# Antibody substitutions against a Streptomyces I36 protein

The target is a Streptomyces protein of peptidase inhibitor family I36, possibly a single domain of it.

Target sequence: MRTRSVLTALGASVALTLGAASGAGADVGPAAPFEDCKRGYICVYTGLNGTGVMQKWLGDDPNWLDGDKQFHGRVRSICNHGTEDPNNLETVLFYFQTNYRSYYASAGKDWCGNTQSDGSSVKLRSHKWVKA

Starting antibody Fv: VH: EVQLQESGPSLVKPSQTLSLTCSVTGDSIKHGLWSWIRKFPGNKLEYMGYIIIGDETYYHPSLKSRISITRDTSKNQYYLQLNSVTTEDTATYYCASNPLDVWGAGTTVTVSS VL: DIVLTQSPATLSVTPGDSVSLSCRASQSVEEALHWYQQKSHESPRLLIKYASIRASGIPSRFSGSGSGTDFTLSINSVETEDFGMYFCQQNYQDNSTFGGGTKLEIK

The site combines strands and loops, with the target's aromatic F96, Y103 and Y104 and basic R74, K123 and K128. Numbering runs sequentially along each chain, without an antibody numbering scheme. All structures and outcomes here are computed, and none has been checked by experiment. Each candidate is built from the running best and compared with it.

## Heavy-chain K30R + I53Y

This pair gives a predicted loss. In CDR-H2, isoleucine rests against target T91 and A132, whereas tyrosine meets V130 as the antibody repositions. The CDR-H1 arginine only grazes target A132. Neither substitution can be blamed individually, and the starting design stays.

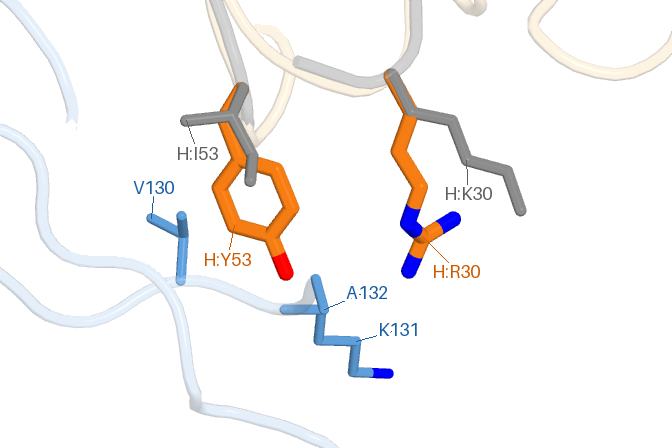
Heavy-chain K30R + I53Y near target V130, K131 and A132, with the old binder overlaid on the new pose, old side chains gray, new ones orange and target residues blue. These views use one predicted model apiece and draw its polar contacts as dashes; the discussion ignores those that don't recur across predictions.

## Light-chain E31D + Q93E

The result is a large predicted loss. The shorter CDR-L1 acid still pairs with target R74, and light-chain position 93 remains marginal. However, the binding geometry changes: light-chain Y92 leaves target F96, and a backbone hydrogen bond to target S102 passes from light-chain D94 to N91.

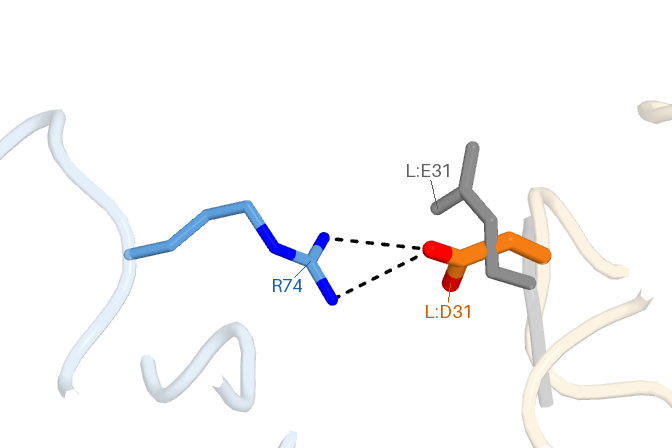
Light-chain E31D beside target R74, with the old binder overlaid on the new pose.

## Heavy-chain G54E + N98H

Together these bring a predicted gain and become the running best. In CDR-H2, glycine only brushes target K131, while glutamate bonds to its backbone and lies against V130. In CDR-H3, histidine replaces an unengaged asparagine, contacting target Y103 and hydrogen-bonding to the Y104 backbone. Either addition could outweigh the contact lost between heavy-chain I53 and target A132 as the antibody resettles.

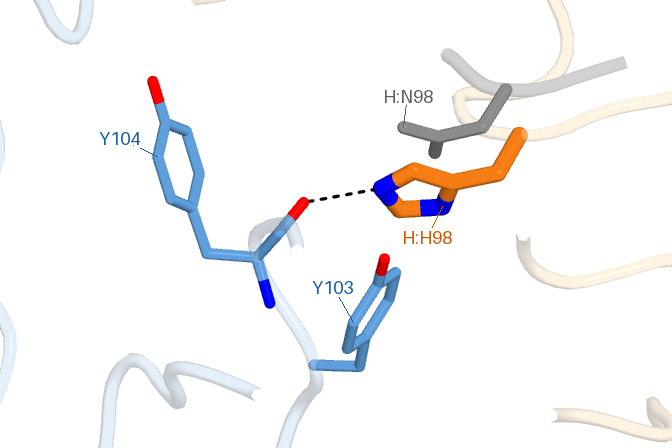
Heavy-chain N98H with target Y103 and Y104.

## Light-chain E30D + D94W

A large predicted loss follows, with no reliable placement of the antibody. In the running best, CDR-L1 E30 forms salt bridges with target R74 and K123, and CDR-L3 D94 hydrogen-bonds to target S102. Shortening one acid or replacing the other with a bulky ring could disrupt these polar contacts.

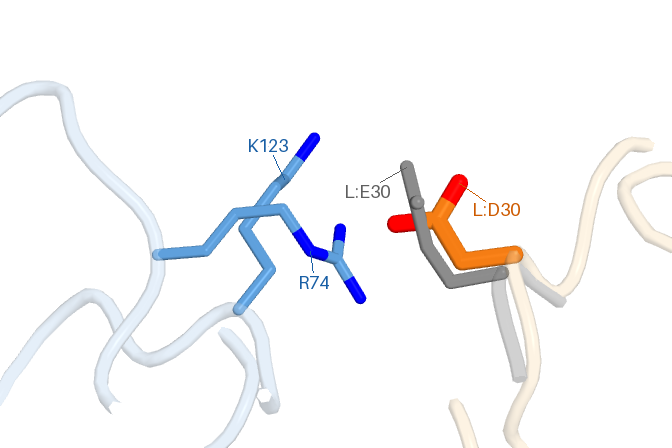
Light-chain E30D overlaid on the earlier pose, near target R74 and K123.

## Heavy-chain D27N + light-chain Y92L

This candidate suffers a large predicted loss, and its binding mode is uncertain. Asparagine removes the CDR-H1 charge that pairs with target R2. Leucine removes the CDR-L3 ring lying against target F96 and Q97, at a position whose backbone bonds to Q97 and S102. Either change may be responsible.

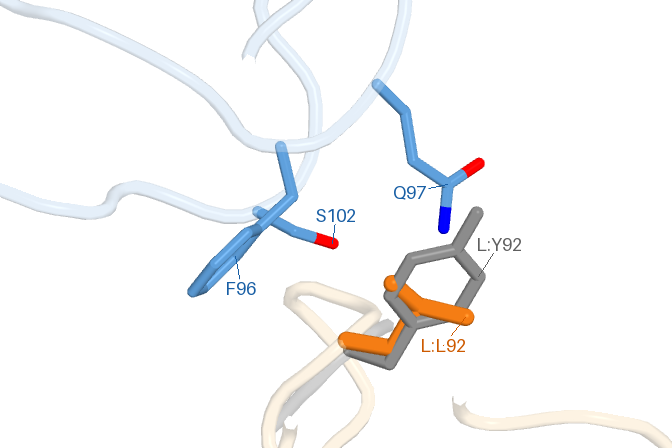
Light-chain Y92L overlaid on the earlier pose, near target F96, Q97 and S102.

## Heavy-chain L33G

On its own, L33G causes a large predicted loss. The CDR-H1 leucine sits against target Y103, and glycine has no side chain to offer that ring. The antibody moves, and a new hydrogen bond from heavy-chain E56 to target Y95 apparently cannot compensate.

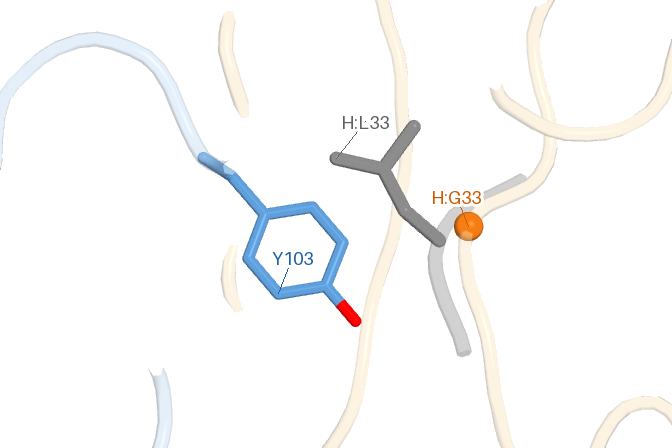
Heavy-chain L33G beside target Y103.

## Heavy-chain H98V + light-chain I53Y

The combination produces a large predicted loss and no trustworthy arrangement. Valine cannot reproduce histidine's ring contact with target Y103 or donate a side-chain hydrogen bond to Y104. In CDR-L2, tyrosine adds bulk where isoleucine meets target Q116 and D118. Their separate costs are unknown.

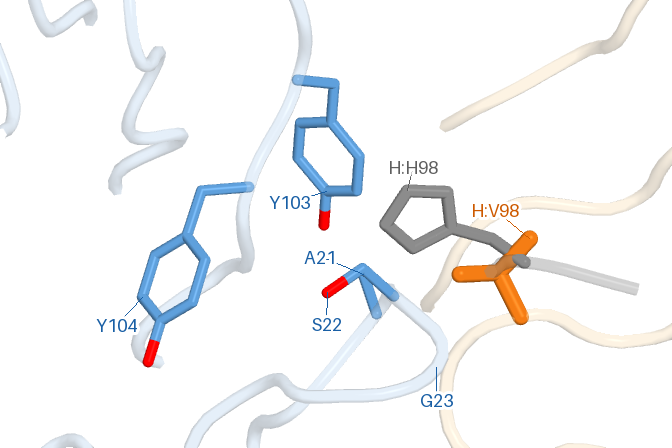
Heavy-chain H98V with target residues including Y103 and Y104.

## Heavy-chain H98K

Lysine alone also brings a large predicted loss, leaving the docking unresolved. Although it can donate hydrogen bonds, it is flexible and charged. Histidine's compact ring probably suits the combined job of contacting target Y103 and bonding to the Y104 backbone.

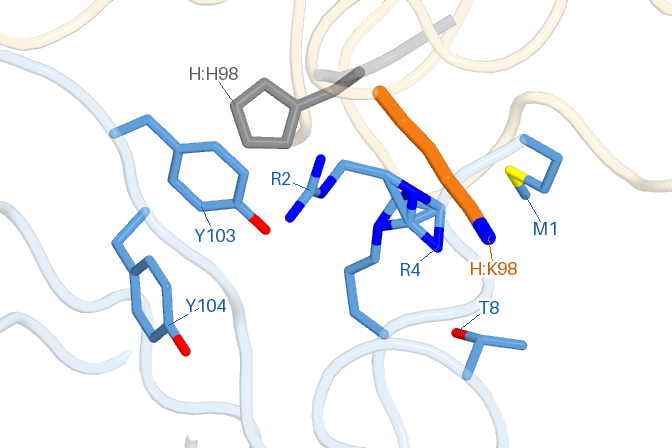
Heavy-chain H98K with target residues including R4, Y103 and Y104.

## Light-chain A32L

Leucine at this CDR-L1 position is a predicted loss. Like alanine, it touches target F96, but the antibody is displaced. Heavy-chain H98 loses target Y103, and light-chain E30 loses its R74 salt bridge and its packing against K123. Light-chain N91 gains a backbone bond to target S102, yet leucine seems to fit poorly.

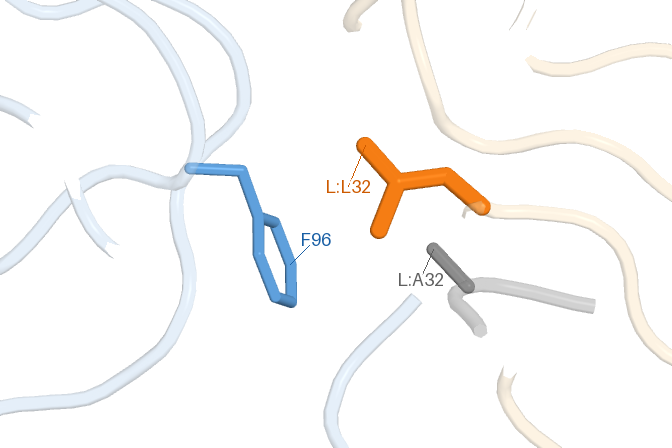
Light-chain A32L against target F96.

## Light-chain A32V

Valine yields a predicted gain and is carried forward. It keeps the contact with target F96 without moving the antibody, although light-chain E30 loses its salt bridge to target R74. A compact, beta-branched side chain plausibly fills this space better than alanine or leucine.

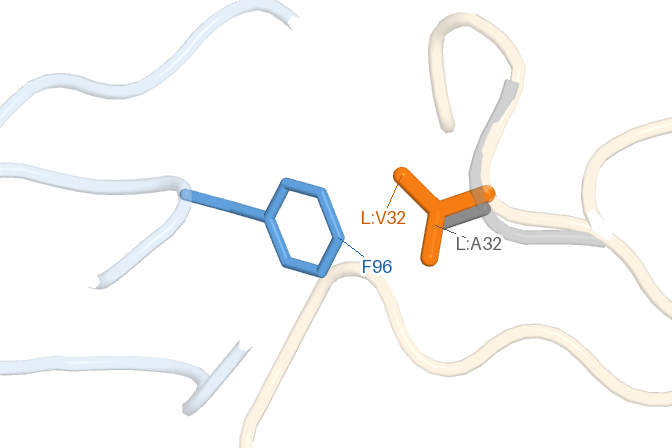
Light-chain A32V against target F96.

## Light-chain Y50F + S52N

These CDR-L2 substitutions lead to a large predicted loss. Phenylalanine retains tyrosine's contacts with target F96, Y104 and Q116, and neither serine nor asparagine steadily engages the target. The contacts do not explain this result.

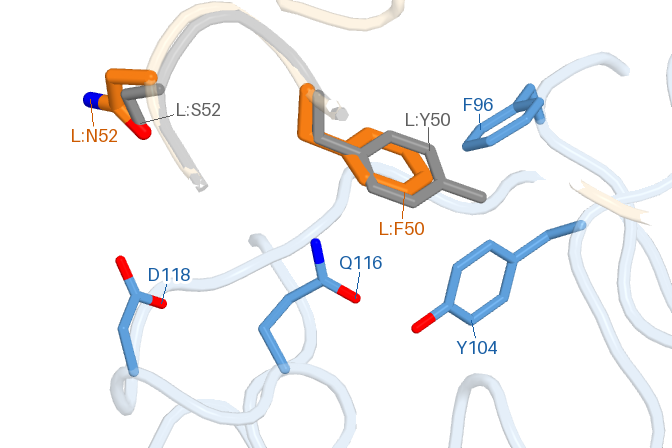
Light-chain Y50F + S52N near target F96, Y104, Q116 and D118.

## Heavy-chain H31K

The prediction is essentially unchanged, so the running best stands. The CDR-H1 histidine only skims target T3 and A132, and lysine finds no lasting partner as the antibody adjusts. The position appears peripheral.

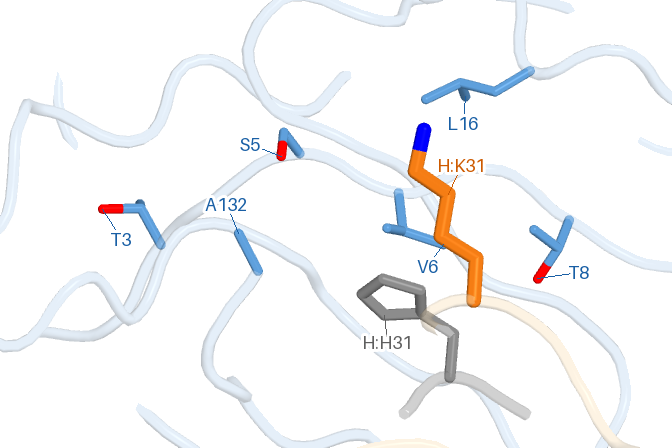
Heavy-chain H31K with target residues including T3 and A132.

## Heavy-chain I52L + I53Y

This CDR-H2 pair delivers a predicted gain and becomes the running best. Leucine keeps isoleucine's contact with target Y103 and adds L93. Tyrosine extends its position's reach from target L93 and V130 to T91, S106 and A132, hydrogen-bonding to S106. Light-chain Y50 meanwhile loses target F96.

Broader coverage of the strands probably helps. Heavy-chain I53Y was part of a predicted loss earlier, with a different partner and background, so its value may depend on its surroundings.

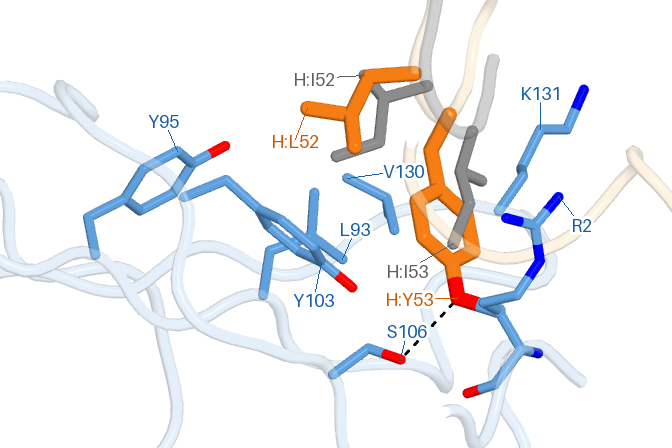
Heavy-chain I52L + I53Y with target residues including L93, Y103, S106 and V130.

## Heavy-chain E56D + light-chain V32I

Neither a predicted gain nor a loss emerges, and the pair is not kept. The shorter CDR-H2 acid gives up the salt bridge to target K128, suggesting that this bridge is dispensable unless isoleucine compensates. Isoleucine still meets target F96, while light-chain Y92 loses that ring and light-chain E30 stops packing against target K123.

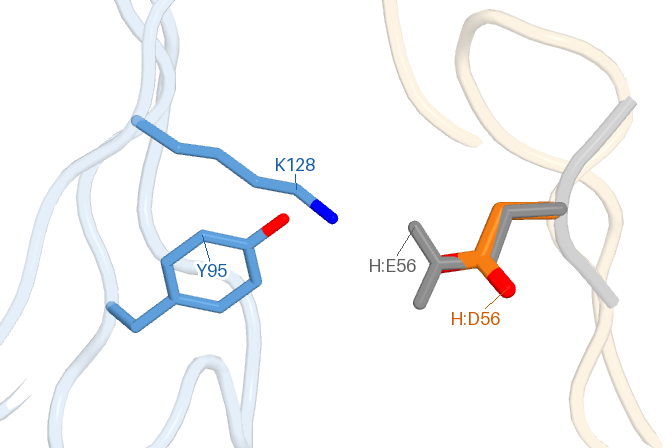
Heavy-chain E56D near target Y95 and K128.

## Light-chain N91T + D94R

A large predicted loss accompanies these CDR-L3 substitutions. Threonine makes a backbone bond to target S102, which asparagine only brushes. Arginine, however, abandons aspartate's bonds to S102 and lies against target R101, where like charges may repel. Heavy-chain Y53 also loses target A132, and light-chain Y50 trades target Q116 for F96.

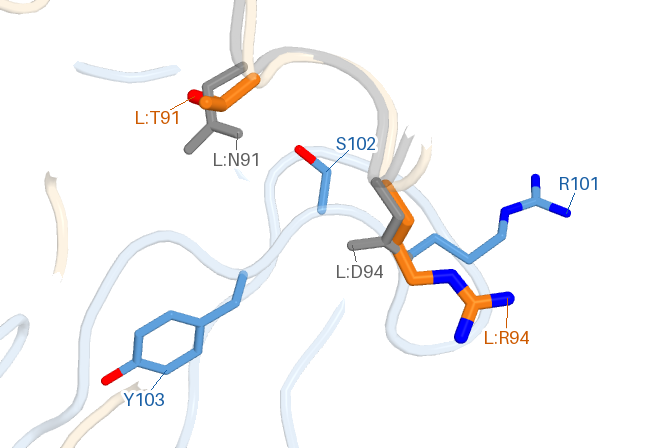
Light-chain N91T + D94R near target R101, S102 and Y103.

## Heavy-chain L33F + light-chain E31D

Here the outcome is a large predicted loss, although phenylalanine still contacts target Y103 and aspartate still pairs with target R74. Light-chain Y50 gains target F96 while light-chain Y92 loses it. Both candidates containing E31D lose that Y92 contact, hinting that the acid's length matters, but E31D is never tested alone.

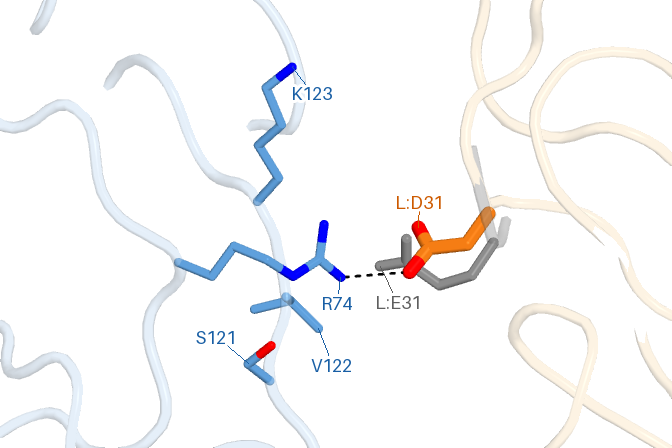
Light-chain E31D with target residues including R74 and K123.

## Heavy-chain K30R + H31K

The pair leaves the prediction about level and is not adopted. Arginine reaches target A132, where the original lysine has no stable contact. The new lysine exchanges histidine's A132 contact for target R4 and a bond to the R2 backbone. These edge contacts seem to offer little net benefit.

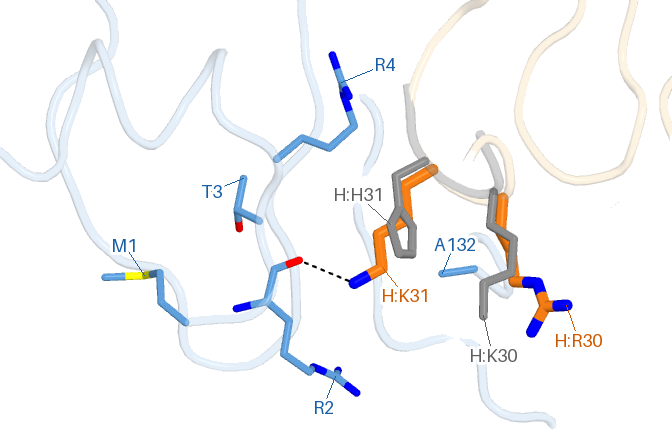
Heavy-chain K30R + H31K with target residues including R2, R4 and A132.

## The overall best design

The best design carries heavy-chain I52L + I53Y + G54E + N98H and light-chain A32V. It shows a large predicted gain over the start, with a confidently modelled interface.

Final sequence: VH: EVQLQESGPSLVKPSQTLSLTCSVTGDSIKHGLWSWIRKFPGNKLEYMGYILYEDETYYHPSLKSRISITRDTSKNQYYLQLNSVTTEDTATYYCASHPLDVWGAGTTVTVSS VL: DIVLTQSPATLSVTPGDSVSLSCRASQSVEEVLHWYQQKSHESPRLLIKYASIRASGIPSRFSGSGSGTDFTLSINSVETEDFGMYFCQQNYQDNSTFGGGTKLEIK

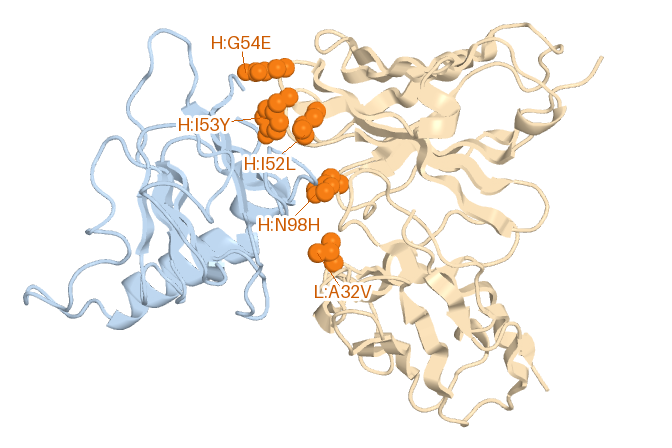
The final complex, with the target pale blue, the binder pale orange and side chains that differ from the start as orange spheres.

## What this target wants

The predictions favor snug contacts around target Y103 and F96. Heavy-chain L33, L52 and H98 surround Y103, with the histidine also bonding to the target's Y104 backbone. F96 favors a compact, beta-branched residue at light-chain 32, alongside the ring of light-chain Y92.

On the target's strands, the favored arrangement has heavy-chain Y53 covering L93 and V130 and bonding to S106, with heavy-chain E54 reaching the K131 backbone. Both arrive in pairs, so their individual worth is uncertain. With the same caveat, the predictions favor retaining light-chain E30 and E31 toward target K123 and R74, light-chain D94 at target S102, and light-chain Y50 and I53 near target Q116.

The clearest substitutions to avoid are heavy-chain L33G, heavy-chain H98K and light-chain A32L, each a predicted loss alone. Shortened CDR-L1 acids and bulky or positive residues at light-chain 94 are also suspect, while the basic residues tried at heavy-chain 30 and 31 bring no predicted gain.